# Side chains at the interface between a minibinder and a phage head-tail joining protein

The target was a phage head-tail joining protein, or possibly one domain of it. Its site consisted mainly of β-strands and their adjoining loops, with a mixture of charged, polar and hydrophobic side chains.

Target sequence: MRKNKYNPARFDKRIQILEYTKTSDGGGGYEEVLIPILNVWANIHPLHGRELYQAQQIQAQVSHKITIRYSNKVNRSHVVFFNDKYYNIQYIVNVNEANKTLELHVLERQ

The starting binder had 74 residues and lay across this site with two helices.

Starting sequence: QPPLTAAERAERLANALAEVFLPLVRFVLRLGGPRAVPIIRALRRLHQALIDAVFEAGRAEREAEEEEEEEEEQ

This is the structural model for those sequences.
Amino acid sequence: MRKNKYNPARFDKRIQILEYTKTSDGGGGYEEVLIPILNVWANIHPLHGRELYQAQQIQAQVSHKITIRYSNKVNRSHVVFFNDKYYNIQYIVNVNEANKTLELHVLERQ
Amino acid sequence: QPPLTAAERAERLANALAEVFLPLVRFVLRLGGPRAVPIIRALRRLHQALIDAVFEAGRAEREAEEEEEEEEEQ
Repeated sequence: MRKNKYNPARFDKRIQILEYTKTSDGGGGYEEVLIPILNVWANIHPLHGRELYQAQQIQAQVSHKITIRYSNKVNRSHVVFFNDKYYNIQYIVNVNEANKTLELHVLERQ
Repeated sequence: QPPLTAAERAERLANALAEVFLPLVRFVLRLGGPRAVPIIRALRRLHQALIDAVFEAGRAEREAEEEEEEEEEQ
């Protein structure tokens, strides 16, 4: 039998990190598409209640905090895809500057 | 160096798969044209299927690791 422990910080969700890339339109120009570049385990913490209210008080445009293992391939130009939804990365925190954990502060697209 | 967990192994294998598939997808995207569309669809479908399999196996391995930890603690 399991220890009957629930750990809300556990990295048990799958997410994709997407990158804009250019594709030829045949006329000498380019269109942009999103392609997945990383697949990782993540913890996803939606802001609601008190946390959402506090973020709105300082005009932060963040709907979720998504935590992953450190990667040097993720930056603010990337997009997160989870559960058929897309999220823009507003800012990234390298927790304690330790290169172990990244917090992605993201805003859900419509 | 501690050994990799099941979660870390799944991520590393998924990243290795990306190193194979992404250059092909980017090359076909750069060429463009109507014949590129079915090739991109096939590449994305295969890549996604392999990623799904990697993470399904990784989830099963994580569950086995948790069961072993519980048994050792008893």

All structures and binding effects described here came from computation, not measurement, and may be mistaken. Each design made one substitution in the reference, meaning the best design up to that point, and was compared with it.

## The end of helix 1 and the face of helix 2

The first design changed L to R at position 29, near the end of helix 1. The leucine had rested against target T23 and V33, with its backbone hydrogen-bonded to T23. The predicted effect was strongly negative. Arginine still touched T23 but lost V33 and the hydrogen bond, suggesting that a long, charged side chain suited this small, partly nonpolar patch poorly.

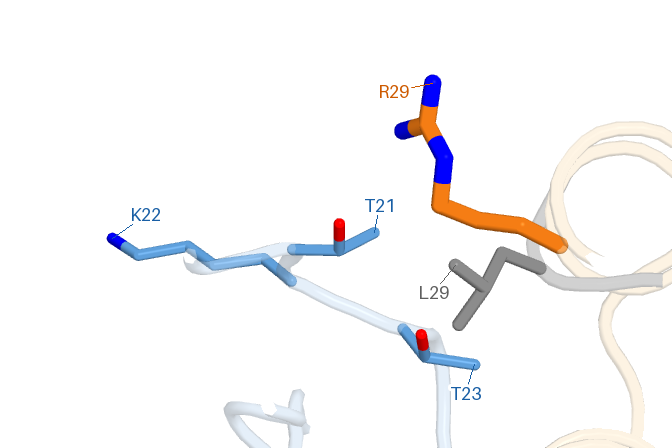
L to R at position 29, with the old binder laid onto the new pose, the old side chain in gray, the new one in orange and target T21, K22 and T23 in blue. These views use one predicted model apiece and draw its polar contacts as dashes; the text goes by what most predictions agree on, which may be fewer bonds.

In helix 2, R to F at position 59 replaced an arginine that hydrogen-bonded to the backbone of target D12 and lay against target W41. This design ranked worse. Phenylalanine only grazed W41, so the hydrogen bond had apparently been given up without useful aromatic packing in return.

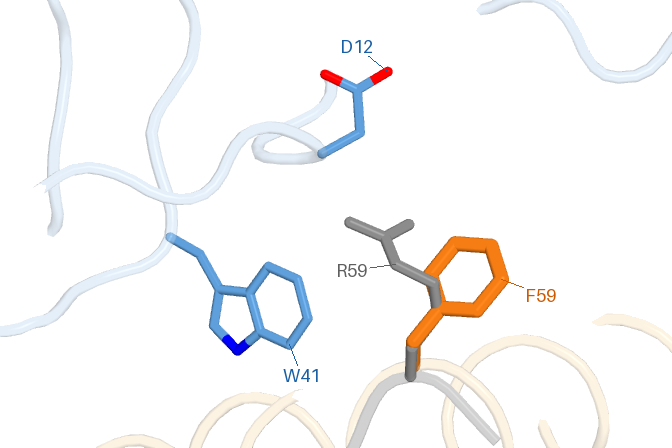
R to F at position 59, beside target D12 and W41.

E to D at position 66 shortened a side chain that formed salt bridges with target R2 and R10. The binder was predicted to bind more weakly. Aspartate kept only the bridge to R10, probably because it had the charge but less reach.

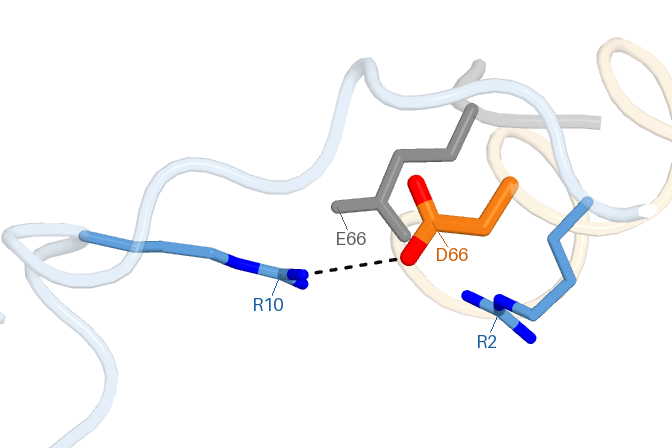
E to D at position 66, with target R2 and R10.

F to Y at position 55 added a hydroxyl to a ring nestled among target R14, N39, V40 and W41. The design ranked far worse. Tyrosine retained only R14 and W41, and the binder shifted, gaining contacts around the end of helix 1 but losing others with target R69 and I37. The site may have had no room for the polar hydroxyl in the original pose.

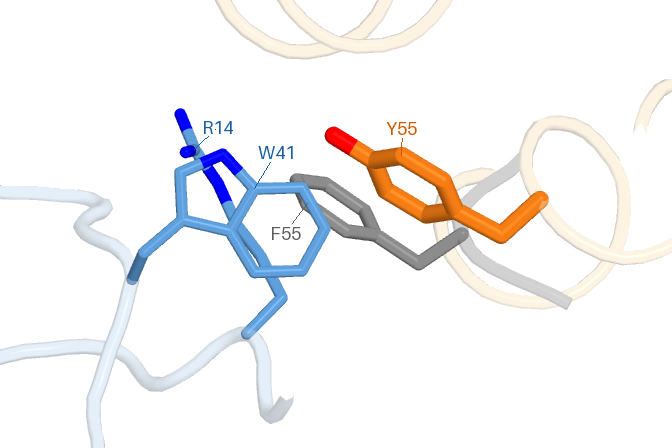
F to Y at position 55, with target R14 and W41 and the old binder laid onto the new pose.

## Around target W41 and R10

R to Q at position 62 removed an arginine that touched target W41 and hydrogen-bonded to the backbone of target F11, while sitting near the like charge of target R10. The predicted effect was negative. Glutamine made no lasting contact, although binder L29 picked up target T21 and I35. Relief from repulsion seemingly did not cover the loss of the local interactions.

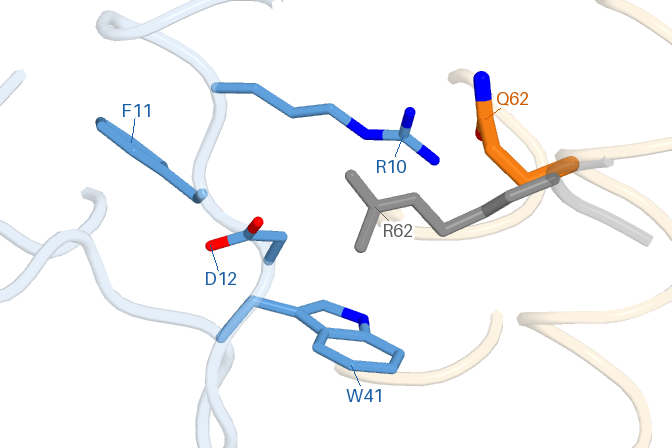
R to Q at position 62, with target R10, F11, D12 and W41.

R to E at position 62 reversed the charge of that same arginine beside target R10, F11 and W41. This design ranked far worse. It could not be placed reliably on the target, so no contacts were available to explain the result.

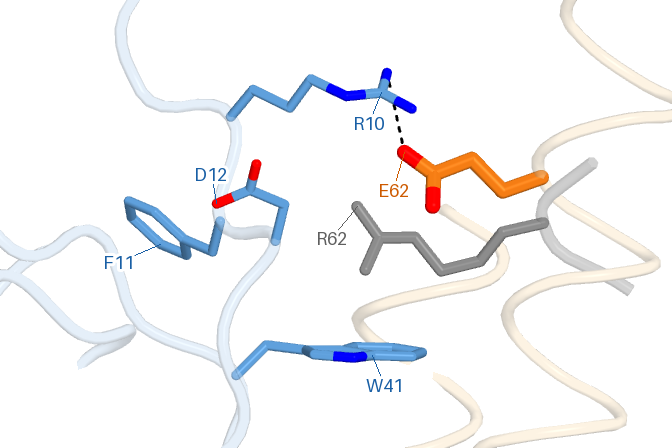
R to E at position 62, with target R10, F11, D12 and W41.

In helix 1, E to I at position 11 replaced a glutamate that lay against target V40 and W41, hydrogen-bonded to the W41 backbone and paired with target R69. The predicted effect was neutral, and the substitution was not kept. Isoleucine touched target N39, V40 and W41 in a shifted pose, in which binder A14 and N15 engaged N39 while binder I51 and F55 let go of it. The new contacts may have roughly offset the lost ones.

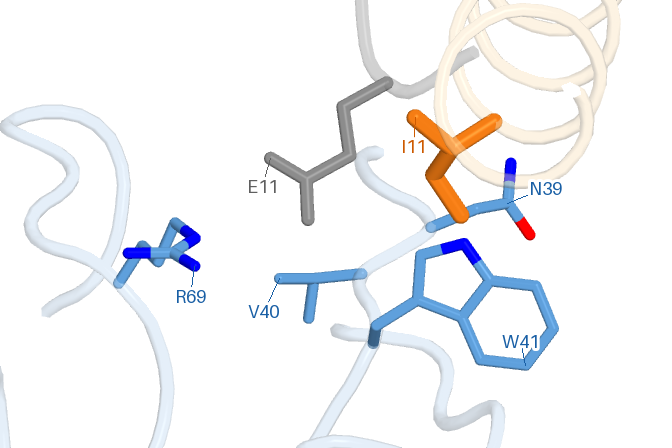
E to I at position 11, with target N39, V40, W41 and R69.

E to Q at position 66 neutralized the glutamate that paired with target R2 and R10. Much weaker binding was predicted. Glutamine merely brushed target A9, and the binder moved. Helix 1 found new contacts, but its A7 lost target W41 and its E8 no longer lay against target R69. Since glutamine is close to glutamate in size, the missing charge was the likely cause.

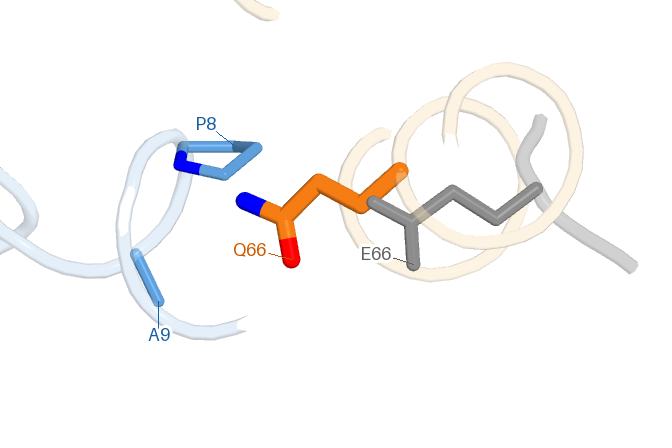
E to Q at position 66, with target P8 and A9 and the old binder laid onto the new pose.

## The turn between the helices

G to A at position 32 added a methyl group to a loop residue that only skimmed target S24. The design ranked far worse. Alanine had no stable contact, binder L29 lost its backbone hydrogen bond to target T23, and binder R62 came away from target W41. Glycine can adopt backbone angles that are unfavorable for alanine, so the turn may have depended on that freedom.

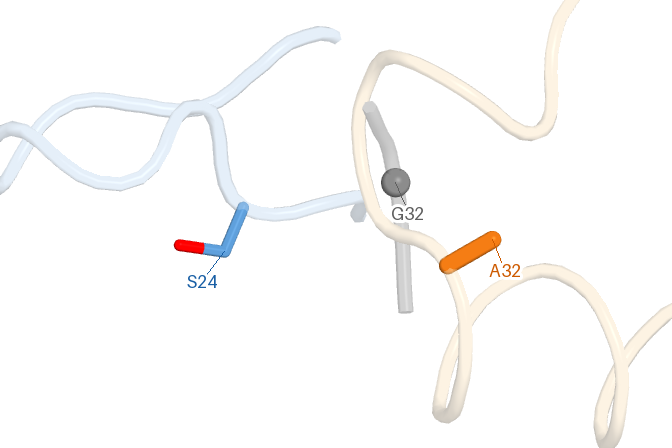
G to A at position 32, near target S24.

Next to it, L to I at position 31 altered a residue with no persistent target contact. The ranking was about the same, and the reference stayed. Isoleucine came just within reach of target S24, probably too peripheral a contact to matter.

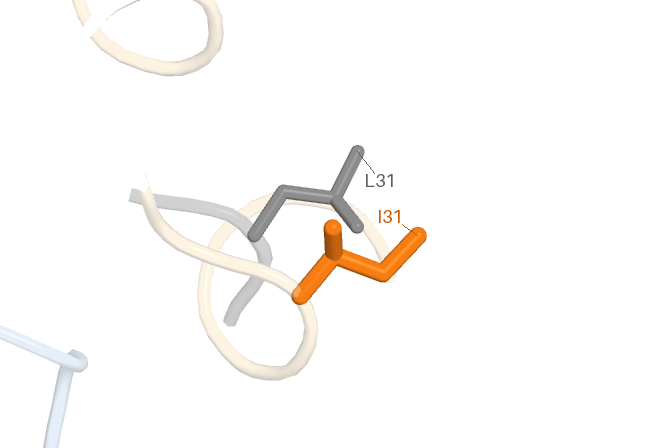
L to I at position 31, with no target residue near enough to be drawn.

## Helix contacts with target D12, T23 and W41

R to Y at position 59 put a phenol in place of the arginine that engaged target W41 and the D12 backbone. The predicted effect was strongly negative. No dependable pose emerged, leaving the cause uncertain, though the phenylalanine result also suggested that a rigid ring could not stand in for this arginine.

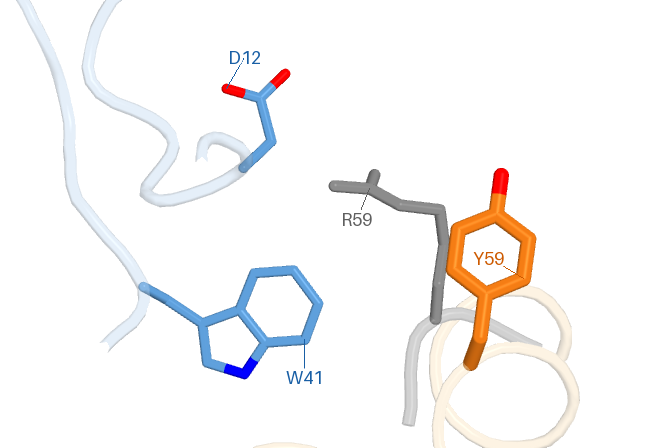
R to Y at position 59, with the variant laid onto the earlier design's pose beside target D12 and W41.

L to Q at position 29 introduced an amide where leucine had touched target T23 and V33. This binder was predicted to bind more weakly. Glutamine hydrogen-bonded to target T21 and T23, and binder V25 and V37 gained contacts, but the contact between position 29 and V33 disappeared, as it had with arginine. Surface hydrogen bonds compete with water and may have been worth less than leucine's nonpolar fit.

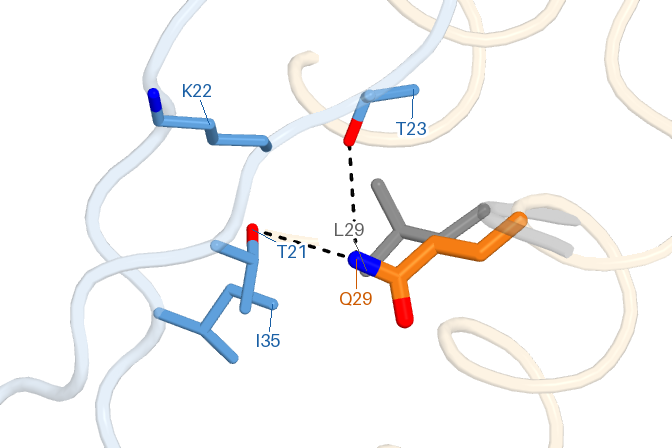
L to Q at position 29, with target T21, K22, T23 and I35 and the old binder laid onto the new pose.

R to M at position 62 exchanged the arginine near target R10, F11 and W41 for a flexible, nonpolar side chain. The design ranked better and became the reference. Methionine settled against target D12 and W41. Elsewhere, binder R44 hydrogen-bonded to the backbone of target L34 and binder E73 paired with target K5, while the bridge from binder E19 to target K73 was lost. Methionine probably helped by removing the repulsion from R10 while preserving contact with W41, which glutamine had not done.

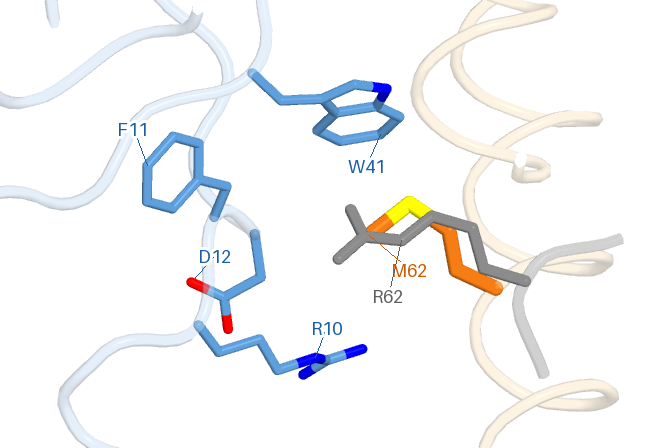
R to M at position 62, with target R10, F11, D12 and W41.

With M62 carried forward, E to D at position 11 shortened the glutamate that reached target V40, W41 and R69. The design ranked far worse than the new reference. Aspartate paired with target R14 instead and hydrogen-bonded to W41. In the shifted pose, binder A7 lost its backbone hydrogen bond to W41 and binder L22 left target I37. Because isoleucine had been tolerated, packing against V40 and W41 seemed to matter more here than negative charge.

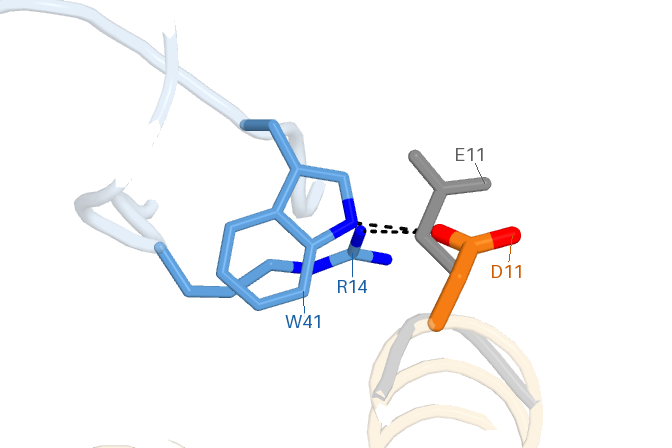
E to D at position 11, with target R14 and W41 and the old binder laid onto the new pose.

## Helix 2 along the target strands

R to L at position 44 replaced an arginine that, in the reference, touched target I35 and hydrogen-bonded to the backbone of target L34. The binder was predicted to bind more tightly, and this design became the reference. Leucine lay against target I35 and P36. Binder G33 also gained a backbone-to-backbone hydrogen bond with target S24, and binder V37 met target E31. A compact hydrophobic residue probably matched this nonpolar stretch better and may have helped the turn settle.

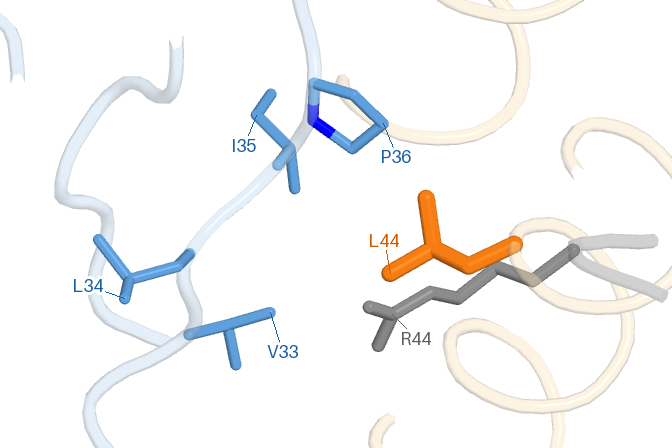
R to L at position 44, with target V33, L34, I35 and P36.

In the binder carrying L44 and M62, R to E at position 59 reversed the charge of the residue that contacted target W41 and the D12 backbone. The predicted effect was negative. Glutamate stayed against W41 but lost the hydrogen bond, and binder M62 lost contact with D12. A carboxylate cannot donate a hydrogen bond to a backbone carbonyl, and the acidic D12 may also have repelled it.

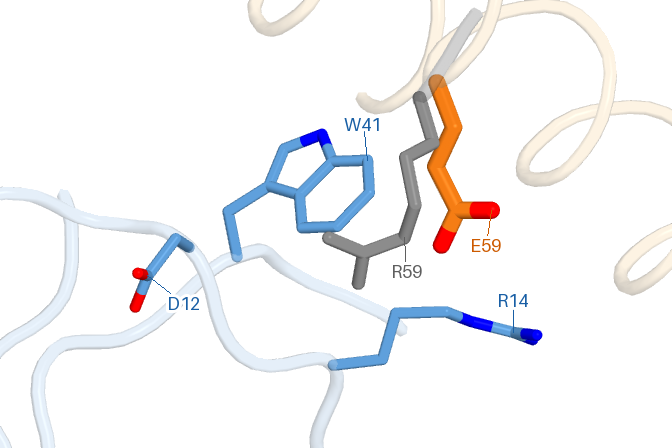
R to E at position 59, with target D12, R14 and W41.

I to V at position 51 trimmed a side chain that rested on target N39. Predicted binding was essentially unchanged, so the reference kept isoleucine. Valine still reached N39, and binder E70 gained a contact with target K5. The extra carbon of isoleucine appeared to contribute little.

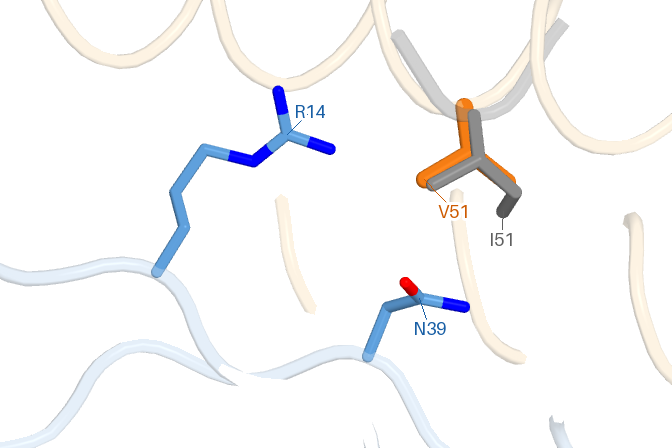
I to V at position 51, with target R14 and N39.

## The whole interface

The best design overall combined R to M at position 62 with R to L at position 44. It ranked better than the starting binder, and its interface was predicted with confidence.

Final sequence: QPPLTAAERAERLANALAEVFLPLVRFVLRLGGPRAVPIIRALLRLHQALIDAVFEAGRAEMEAEEEEEEEEEQ

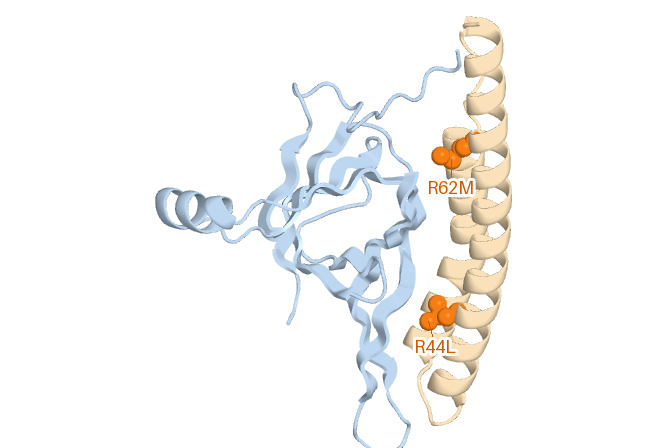
The whole final complex, with the target in pale blue, the binder in pale orange and the substituted side chains L44 and M62 as orange spheres.

The predictions favored a binder that surrounded target W41, using A7 and E11 from helix 1 and F55, R59 and M62 from helix 2. Position 55 preferred phenylalanine to tyrosine. Position 59 preferred arginine, with its hydrogen bond to the target backbone, to aromatic or acidic residues. Position 62 did best with methionine, uncharged beside target R10 yet still touching W41, and poorly with glutamine or glutamate. Position 11 accepted glutamate or isoleucine, both of which lay against target V40 and W41, while position 66 favored both the negative charge and the length of glutamate.

At the other end of the site, the predictions favored leucine at binder position 29 against target T23 and V33, leucine at position 44 against target I35 and P36, and glycine at position 32 in the turn. Positions 31 and 51 tolerated conservative aliphatic substitutions. They argued against shortening the glutamates at 11 and 66, adding a side chain at 32, or trading the nonpolar contact at 29 for charge or extra hydrogen bonds.